The target is the bacterial molybdenum cofactor biosynthesis protein MoaD.

Target sequence: MPIDLKCYATLAPLTPGNAGEFPIVDGETVLELAARLAIPHEEIKIVFVNGVTVELDHVLHDGDRVGIFPPVGGG

Starting nanobody sequence: EVQLVESGGGLVQPGGSLRLSCAASGFTVRDSEHSWVRQAPGKGLEWIGEIDVDGSTFYNPSLKSLVTISRDNSKNTLYLQMNSLRAEDTATYYCTADVADEYDPDVLPLYWGQGTTVTVSS

All structures and outcomes here are computed predictions, and real binding may differ.

The first step swaps E to Y at position 50 and Y to N at position 111. The binder's predicted interaction is far weaker than that of the parent, the best design so far, which here is the starting nanobody. In the parent, E50 forms salt bridges with target K6 and R65 and hydrogen-bonds to target Y8, while Y111 rests on target G74. The variant cannot be placed reliably. Losing the negative charge may matter, but either swap could be responsible.

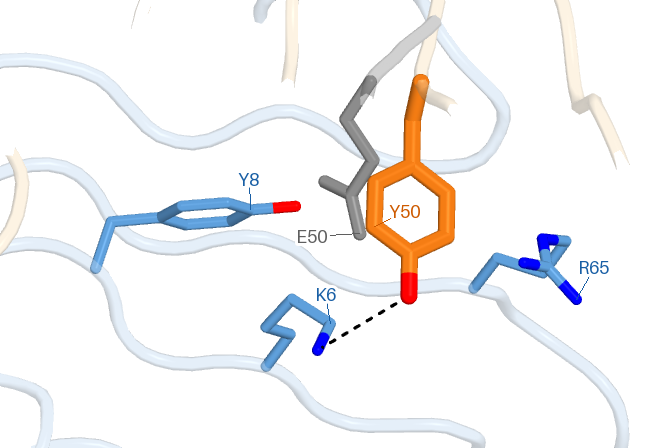
E to Y at position 50 beside target K6, Y8 and R65, with the old side chain gray, the new one orange and target residues blue. The close-ups each come from a single predicted structure, whose polar contacts are dashed; the discussion ignores those that don't recur across predictions.

Step 2 swaps D to K at position 52 and L to F at position 110. Interaction is predicted to be strongly disfavoured. The parent's D52 pairs with target K6, and its L110 nestles against target A9, F69 and P70. Lysine could repel K6 and phenylalanine may fit poorly, though there is no dependable model of the variant complex to check.

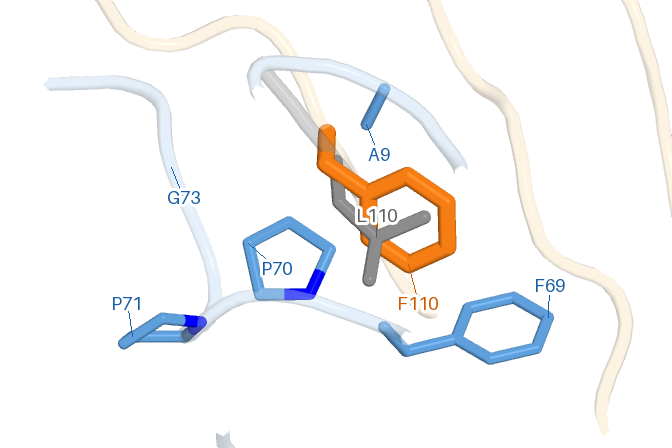
L to F at position 110, laid onto the parent's pose near target A9, F69 and P70.

In step 3, the variant with L to R at position 110 and Y to W at position 111 loses much of its predicted affinity. Its position on the target is uncertain. Arginine would bring a charge to the nonpolar patch that leucine covers, and tryptophan would put a larger ring beside target G74.

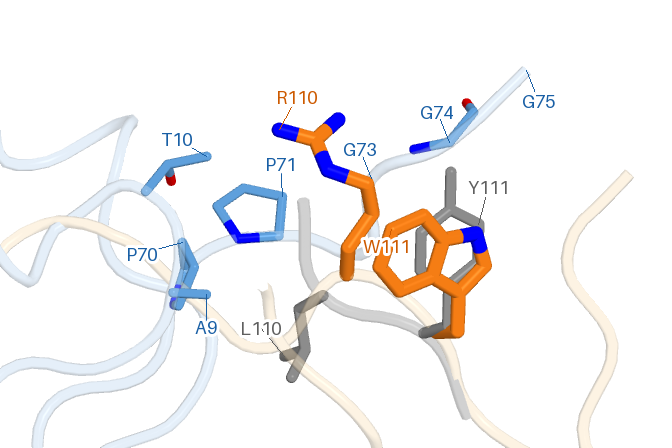
L to R at position 110 and Y to W at position 111, overlaid on the parent's pose by target A9, P70 and G74.

With L to G at position 110 and Y to A at position 111, step 4 gives far poorer modelled recognition. No clear binding arrangement emerges. Both swaps remove side-chain surface that meets the target in the parent. Glycine may also loosen the binder's main chain where it hydrogen-bonds to that of target G73.

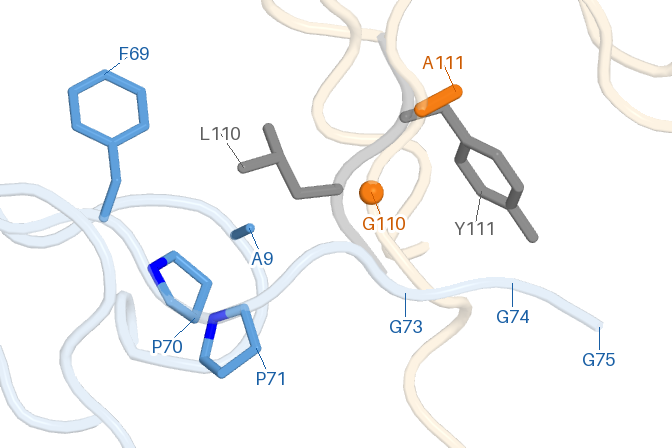
L to G at position 110 and Y to A at position 111, set on the parent's pose with target F69, P70, G73 and G74.

Carrying D to E at position 98 and L to T at position 110, the step 5 binder is expected to bind far worse than the parent. The parent's D98 lies against target A9 and hydrogen-bonds to its backbone. Glutamate keeps the charge on a longer arm, whereas threonine is shorter and more polar than leucine and may cover target F69 and P70 poorly. The new contacts are unresolved.

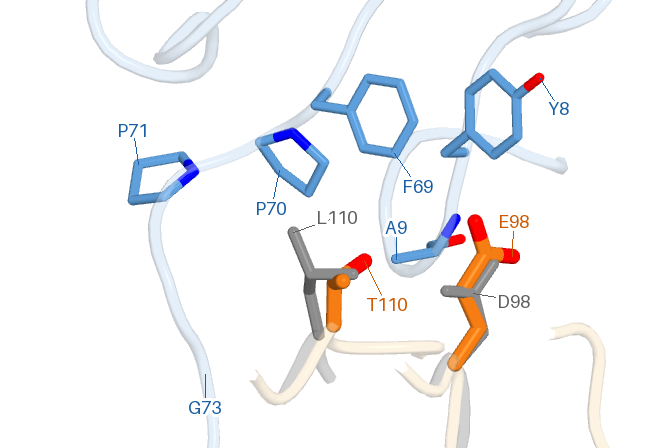
D to E at position 98 and L to T at position 110, laid onto the parent's pose near target Y8, A9, F69 and P70.

Step 6 combines L to T at position 110 with Y to T at position 111, and the computed interaction is much weaker than the parent's. These neighbours in the CDR3 loop normally cover target A9, F69, P70 and G74. Small, branched threonines plausibly offer too little nonpolar surface, although the variant's placement is too uncertain to confirm this.

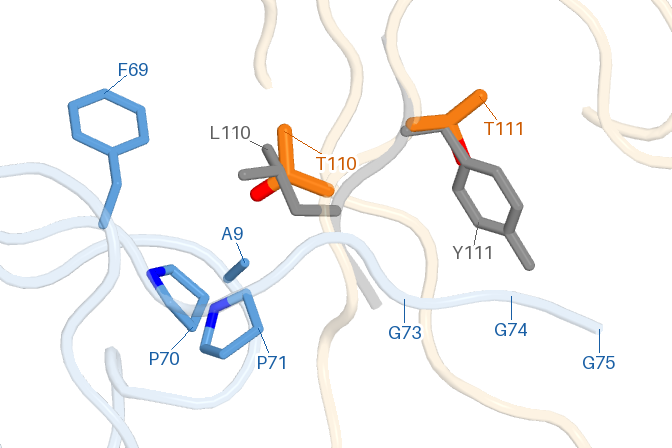
L to T at position 110 and Y to T at position 111, overlaid on the parent's pose by target A9, F69, P70 and G74.

Under the step 7 swaps, D to Y at position 98 and L to F at position 110, interaction is expected to be heavily disfavoured. The modelled complex is unreliable. In the parent, both positions touch target A9, so aromatic rings here may crowd a space that accommodates aspartate and leucine.

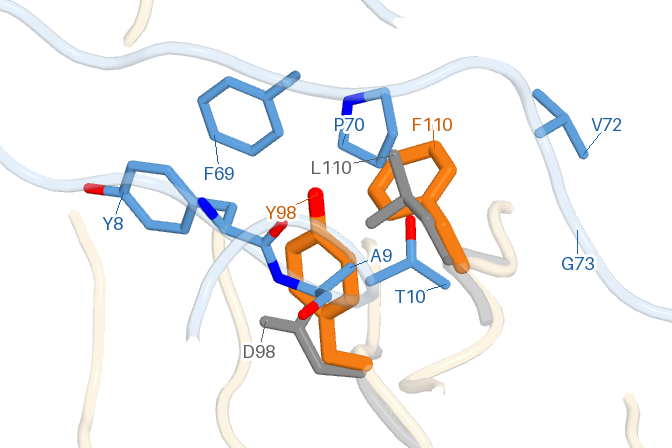
D to Y at position 98 and L to F at position 110, set on the parent's pose with target Y8, A9, F69 and P70.

The step 8 variant, with E to Y at position 50 and L to Y at position 108, suffers a large loss of predicted affinity. The parent's L108 leans on target A9 and shares a backbone hydrogen bond with target T10, and the variant has no well-defined orientation. The swap at position 50 is shared with step 1, which suggests that the glutamate matters, without isolating it.

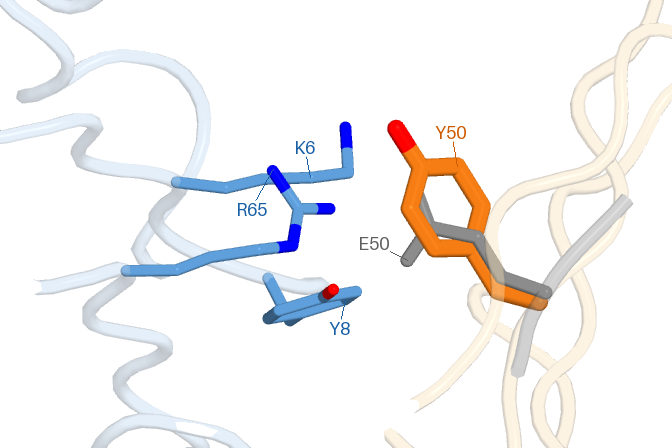
E to Y at position 50, with target K6, Y8 and R65.

In step 9, with D to L at position 98 and L to I at position 110, predicted recognition is far poorer. Leucine's side chain cannot make aspartate's hydrogen bond to the backbone of target A9. Isoleucine stays nonpolar but branches closer to the main chain, which may alter its fit against target F69 and P70. No trustworthy complex is available to distinguish these explanations.

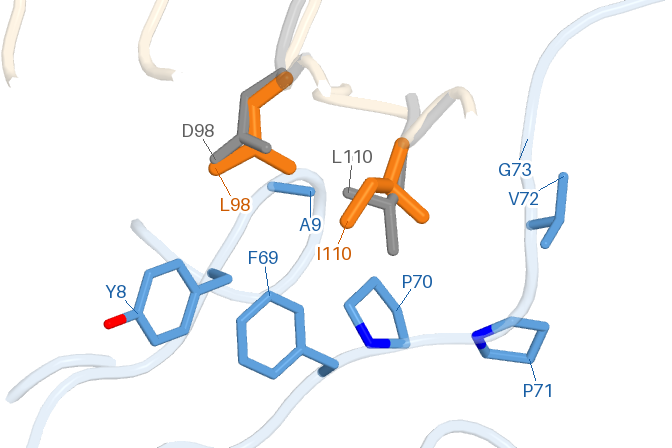
D to L at position 98 and L to I at position 110, laid onto the parent's pose near target A9, F69 and P70.

Carrying S to T at position 56 and D to E at position 98, the step 10 binder is predicted to bind about as well as the parent. Neither residue at position 56 engages the target consistently. Binder E98 keeps the hydrogen bond and packing with target A9 and also reaches target Y8, with no evident benefit. This tolerance points to threonine at position 110 as the likelier problem in step 5. The starting design remains the parent.

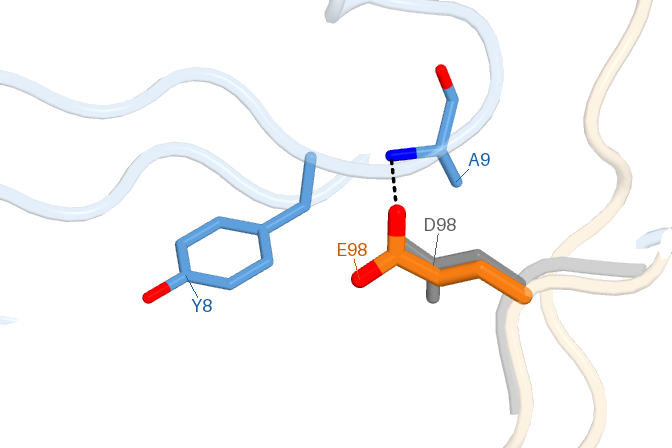
D to E at position 98, beside target Y8 and A9.

Step 11 swaps D to E at position 52 and F to D at position 58, and the predicted interaction is far stronger than the parent's. Binder E52 retains the salt bridge with target K6. Where binder F58 only grazes target R65, D58 forms a salt bridge with it, while binder W47 and E50 lose their contacts with that arginine. Giving R65 an acidic partner of its own may explain the gain, though the longer side chain at position 52 could contribute. This variant becomes the parent.

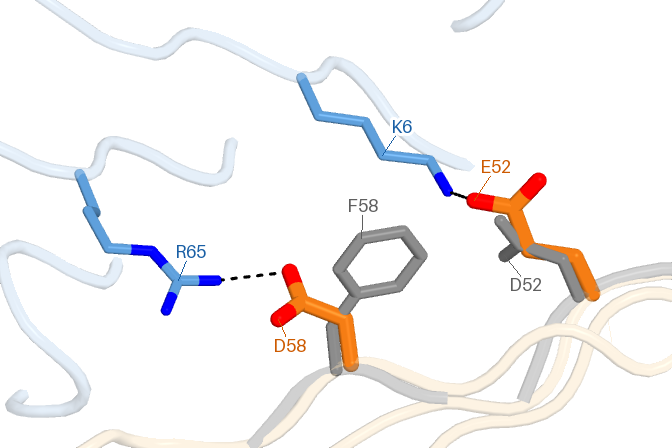
D to E at position 52 and F to D at position 58, with target K6 and R65.

With R to K at position 30 and D to E at position 98 in step 12, interaction is expected to be essentially unaffected. Position 30 has no lasting contact with the target in either form. Binder E98 again adds packing against target Y8 while holding the backbone of target A9, so either acid appears to serve. Neither swap is kept.

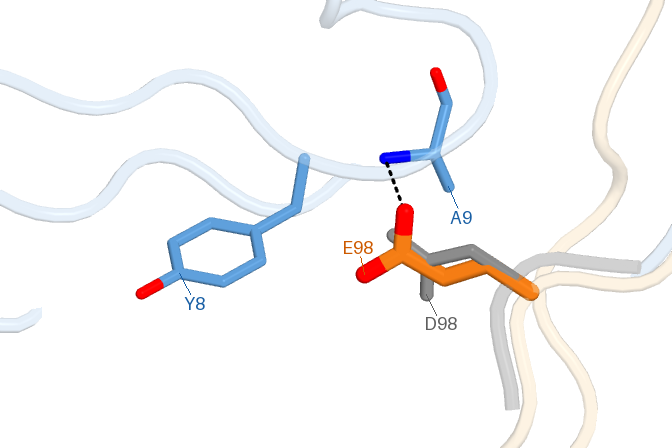
D to E at position 98, next to target Y8 and A9.

The step 13 variant, with P to F at position 109 and L to D at position 110, loses predicted affinity sharply. The parent's P109 sits against target G73, but the variant's contacts cannot be assigned. Aspartate at position 110 would face target F69 and P70, where burying a charge is probably costly. The phenylalanine's share in the loss is unknown.

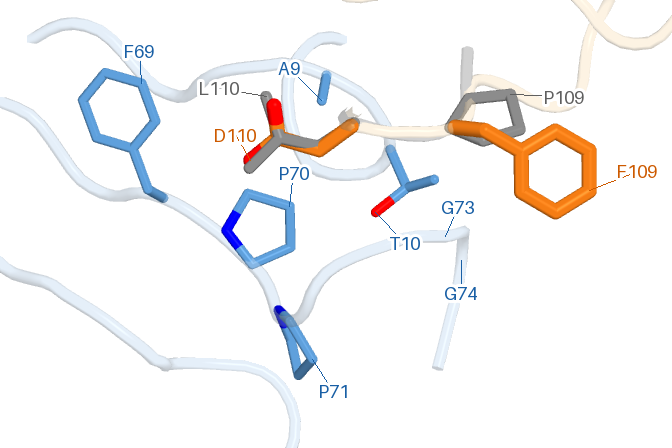
P to F at position 109 and L to D at position 110, overlaid on the parent's pose by target A9, F69, P70 and G73.

In step 14, with E to W at position 52 and V to N at position 107, modelled recognition is poorer. The salt bridge from binder E52 to target K6 gives way to a glancing contact from tryptophan. Position 107 only brushes target T10 before and after, so the lost charge pair is the more plausible cause.

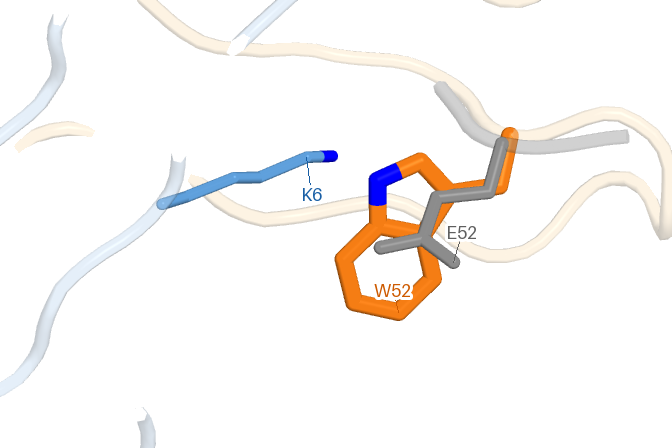
E to W at position 52, beside target K6.

Carrying Y to Q at position 59 and P to L at position 109, the step 15 binder is predicted to bind better than the parent. Binder Y59 has a backbone hydrogen bond with target R65, whereas Q59 hardly meets it. Binder L109 rests on target G73, as proline does. These contacts do not explain the gain, and neither swap can be credited alone. Both are carried into the new parent.

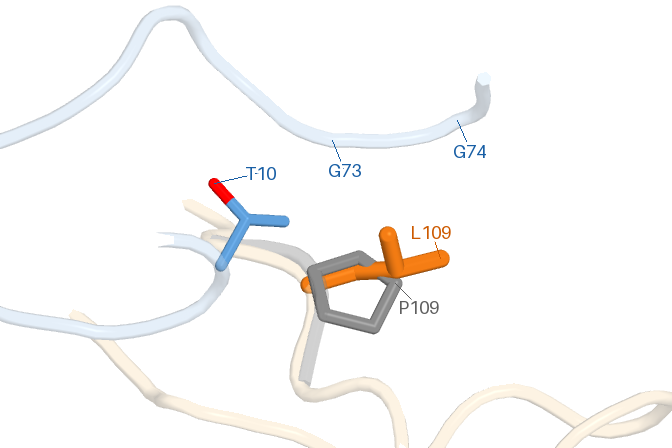
P to L at position 109, with target T10, G73 and G74.

Step 16 swaps V to I at position 53 and D to E at position 98, giving a computed interaction that roughly matches the parent's. Binder position 53 makes no stable target contact with either side chain. Binder E98 once more preserves the contacts with target A9 and extends to target Y8, showing that an added contact need not improve a design. The parent stays.

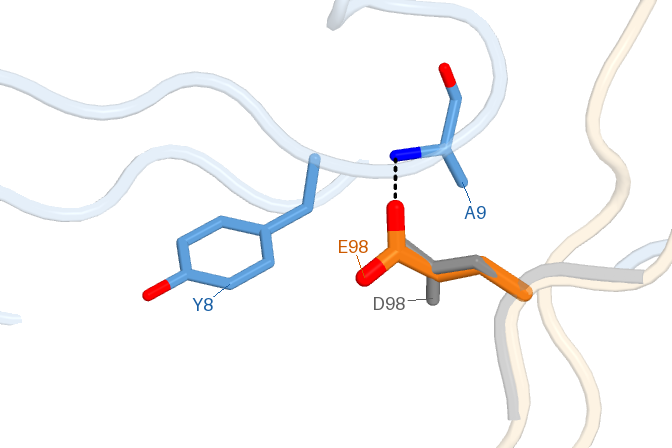
D to E at position 98, near target Y8 and A9.

Under the step 17 swaps, S to Y at position 35 and E to W at position 52, interaction is predicted to be strongly disfavoured. Binder Y35 presses against target Y8 and F69, which serine scarcely reaches. However, W52 gives up the salt bridge with target K6, and binder L45 loses its packing on target I46. The drop exceeds that of step 14, so the bulky tyrosine may be shifting the interface, though the two variants also differ elsewhere.

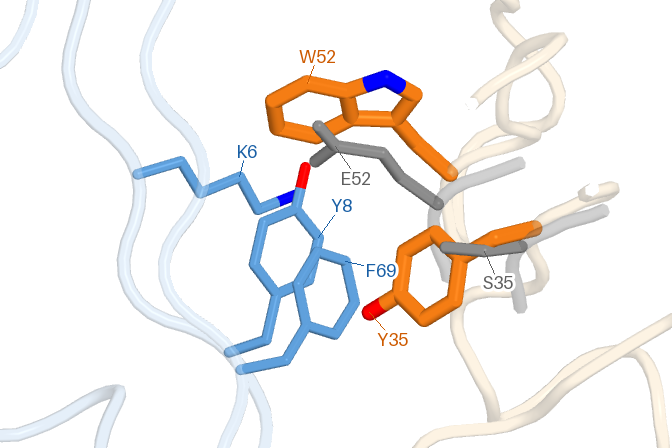
S to Y at position 35 and E to W at position 52, with target K6, Y8 and F69.

The best design overall comes from step 15. It carries D to E at position 52, F to D at position 58, Y to Q at position 59 and P to L at position 109. It is predicted to bind far better than the start, with moderate confidence in the modelled interface.

Final sequence: EVQLVESGGGLVQPGGSLRLSCAASGFTVRDSEHSWVRQAPGKGLEWIGEIEVDGSTDQNPSLKSLVTISRDNSKNTLYLQMNSLRAEDTATYYCTADVADEYDPDVLLLYWGQGTTVTVSS

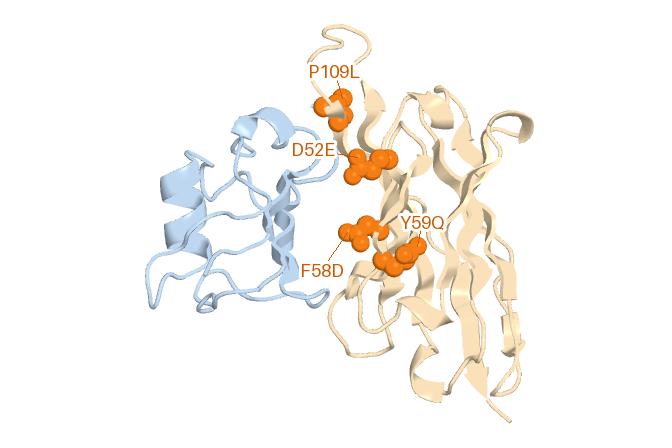
The whole final complex, with the target pale blue, the binder pale orange and side chains that differ from the start as orange spheres.

The predictions favour a binder that meets MoaD's basic residues with acids. Binder E33, E50 and E52 pair with target K6, E50 also hydrogen-bonds to target Y8, and binder D58 pairs with target R65. At position 98, either aspartate or glutamate can hold the backbone of target A9.

Elsewhere they favour nonpolar side chains. Binder framework residues V37, L45, W47 and W112, never varied here, together cover target I46, F48, F69 and V72. In CDR3, L108, L109 and L110 lie against target A9, G73, F69 and P70. Backbone hydrogen bonds join binder L45, W47, L108 and L110 to target T53, G51, T10 and G73, respectively. Binder Q59 and L109 are favoured as a pair.

Leucine is the safest choice at position 110, since every variant replacing it fares far worse, although each also carries a second swap. With the same caveat, the predictions argue against trading the acids at positions 50, 52 and 98 for aromatic, nonpolar or basic residues, and favour keeping position 35 small.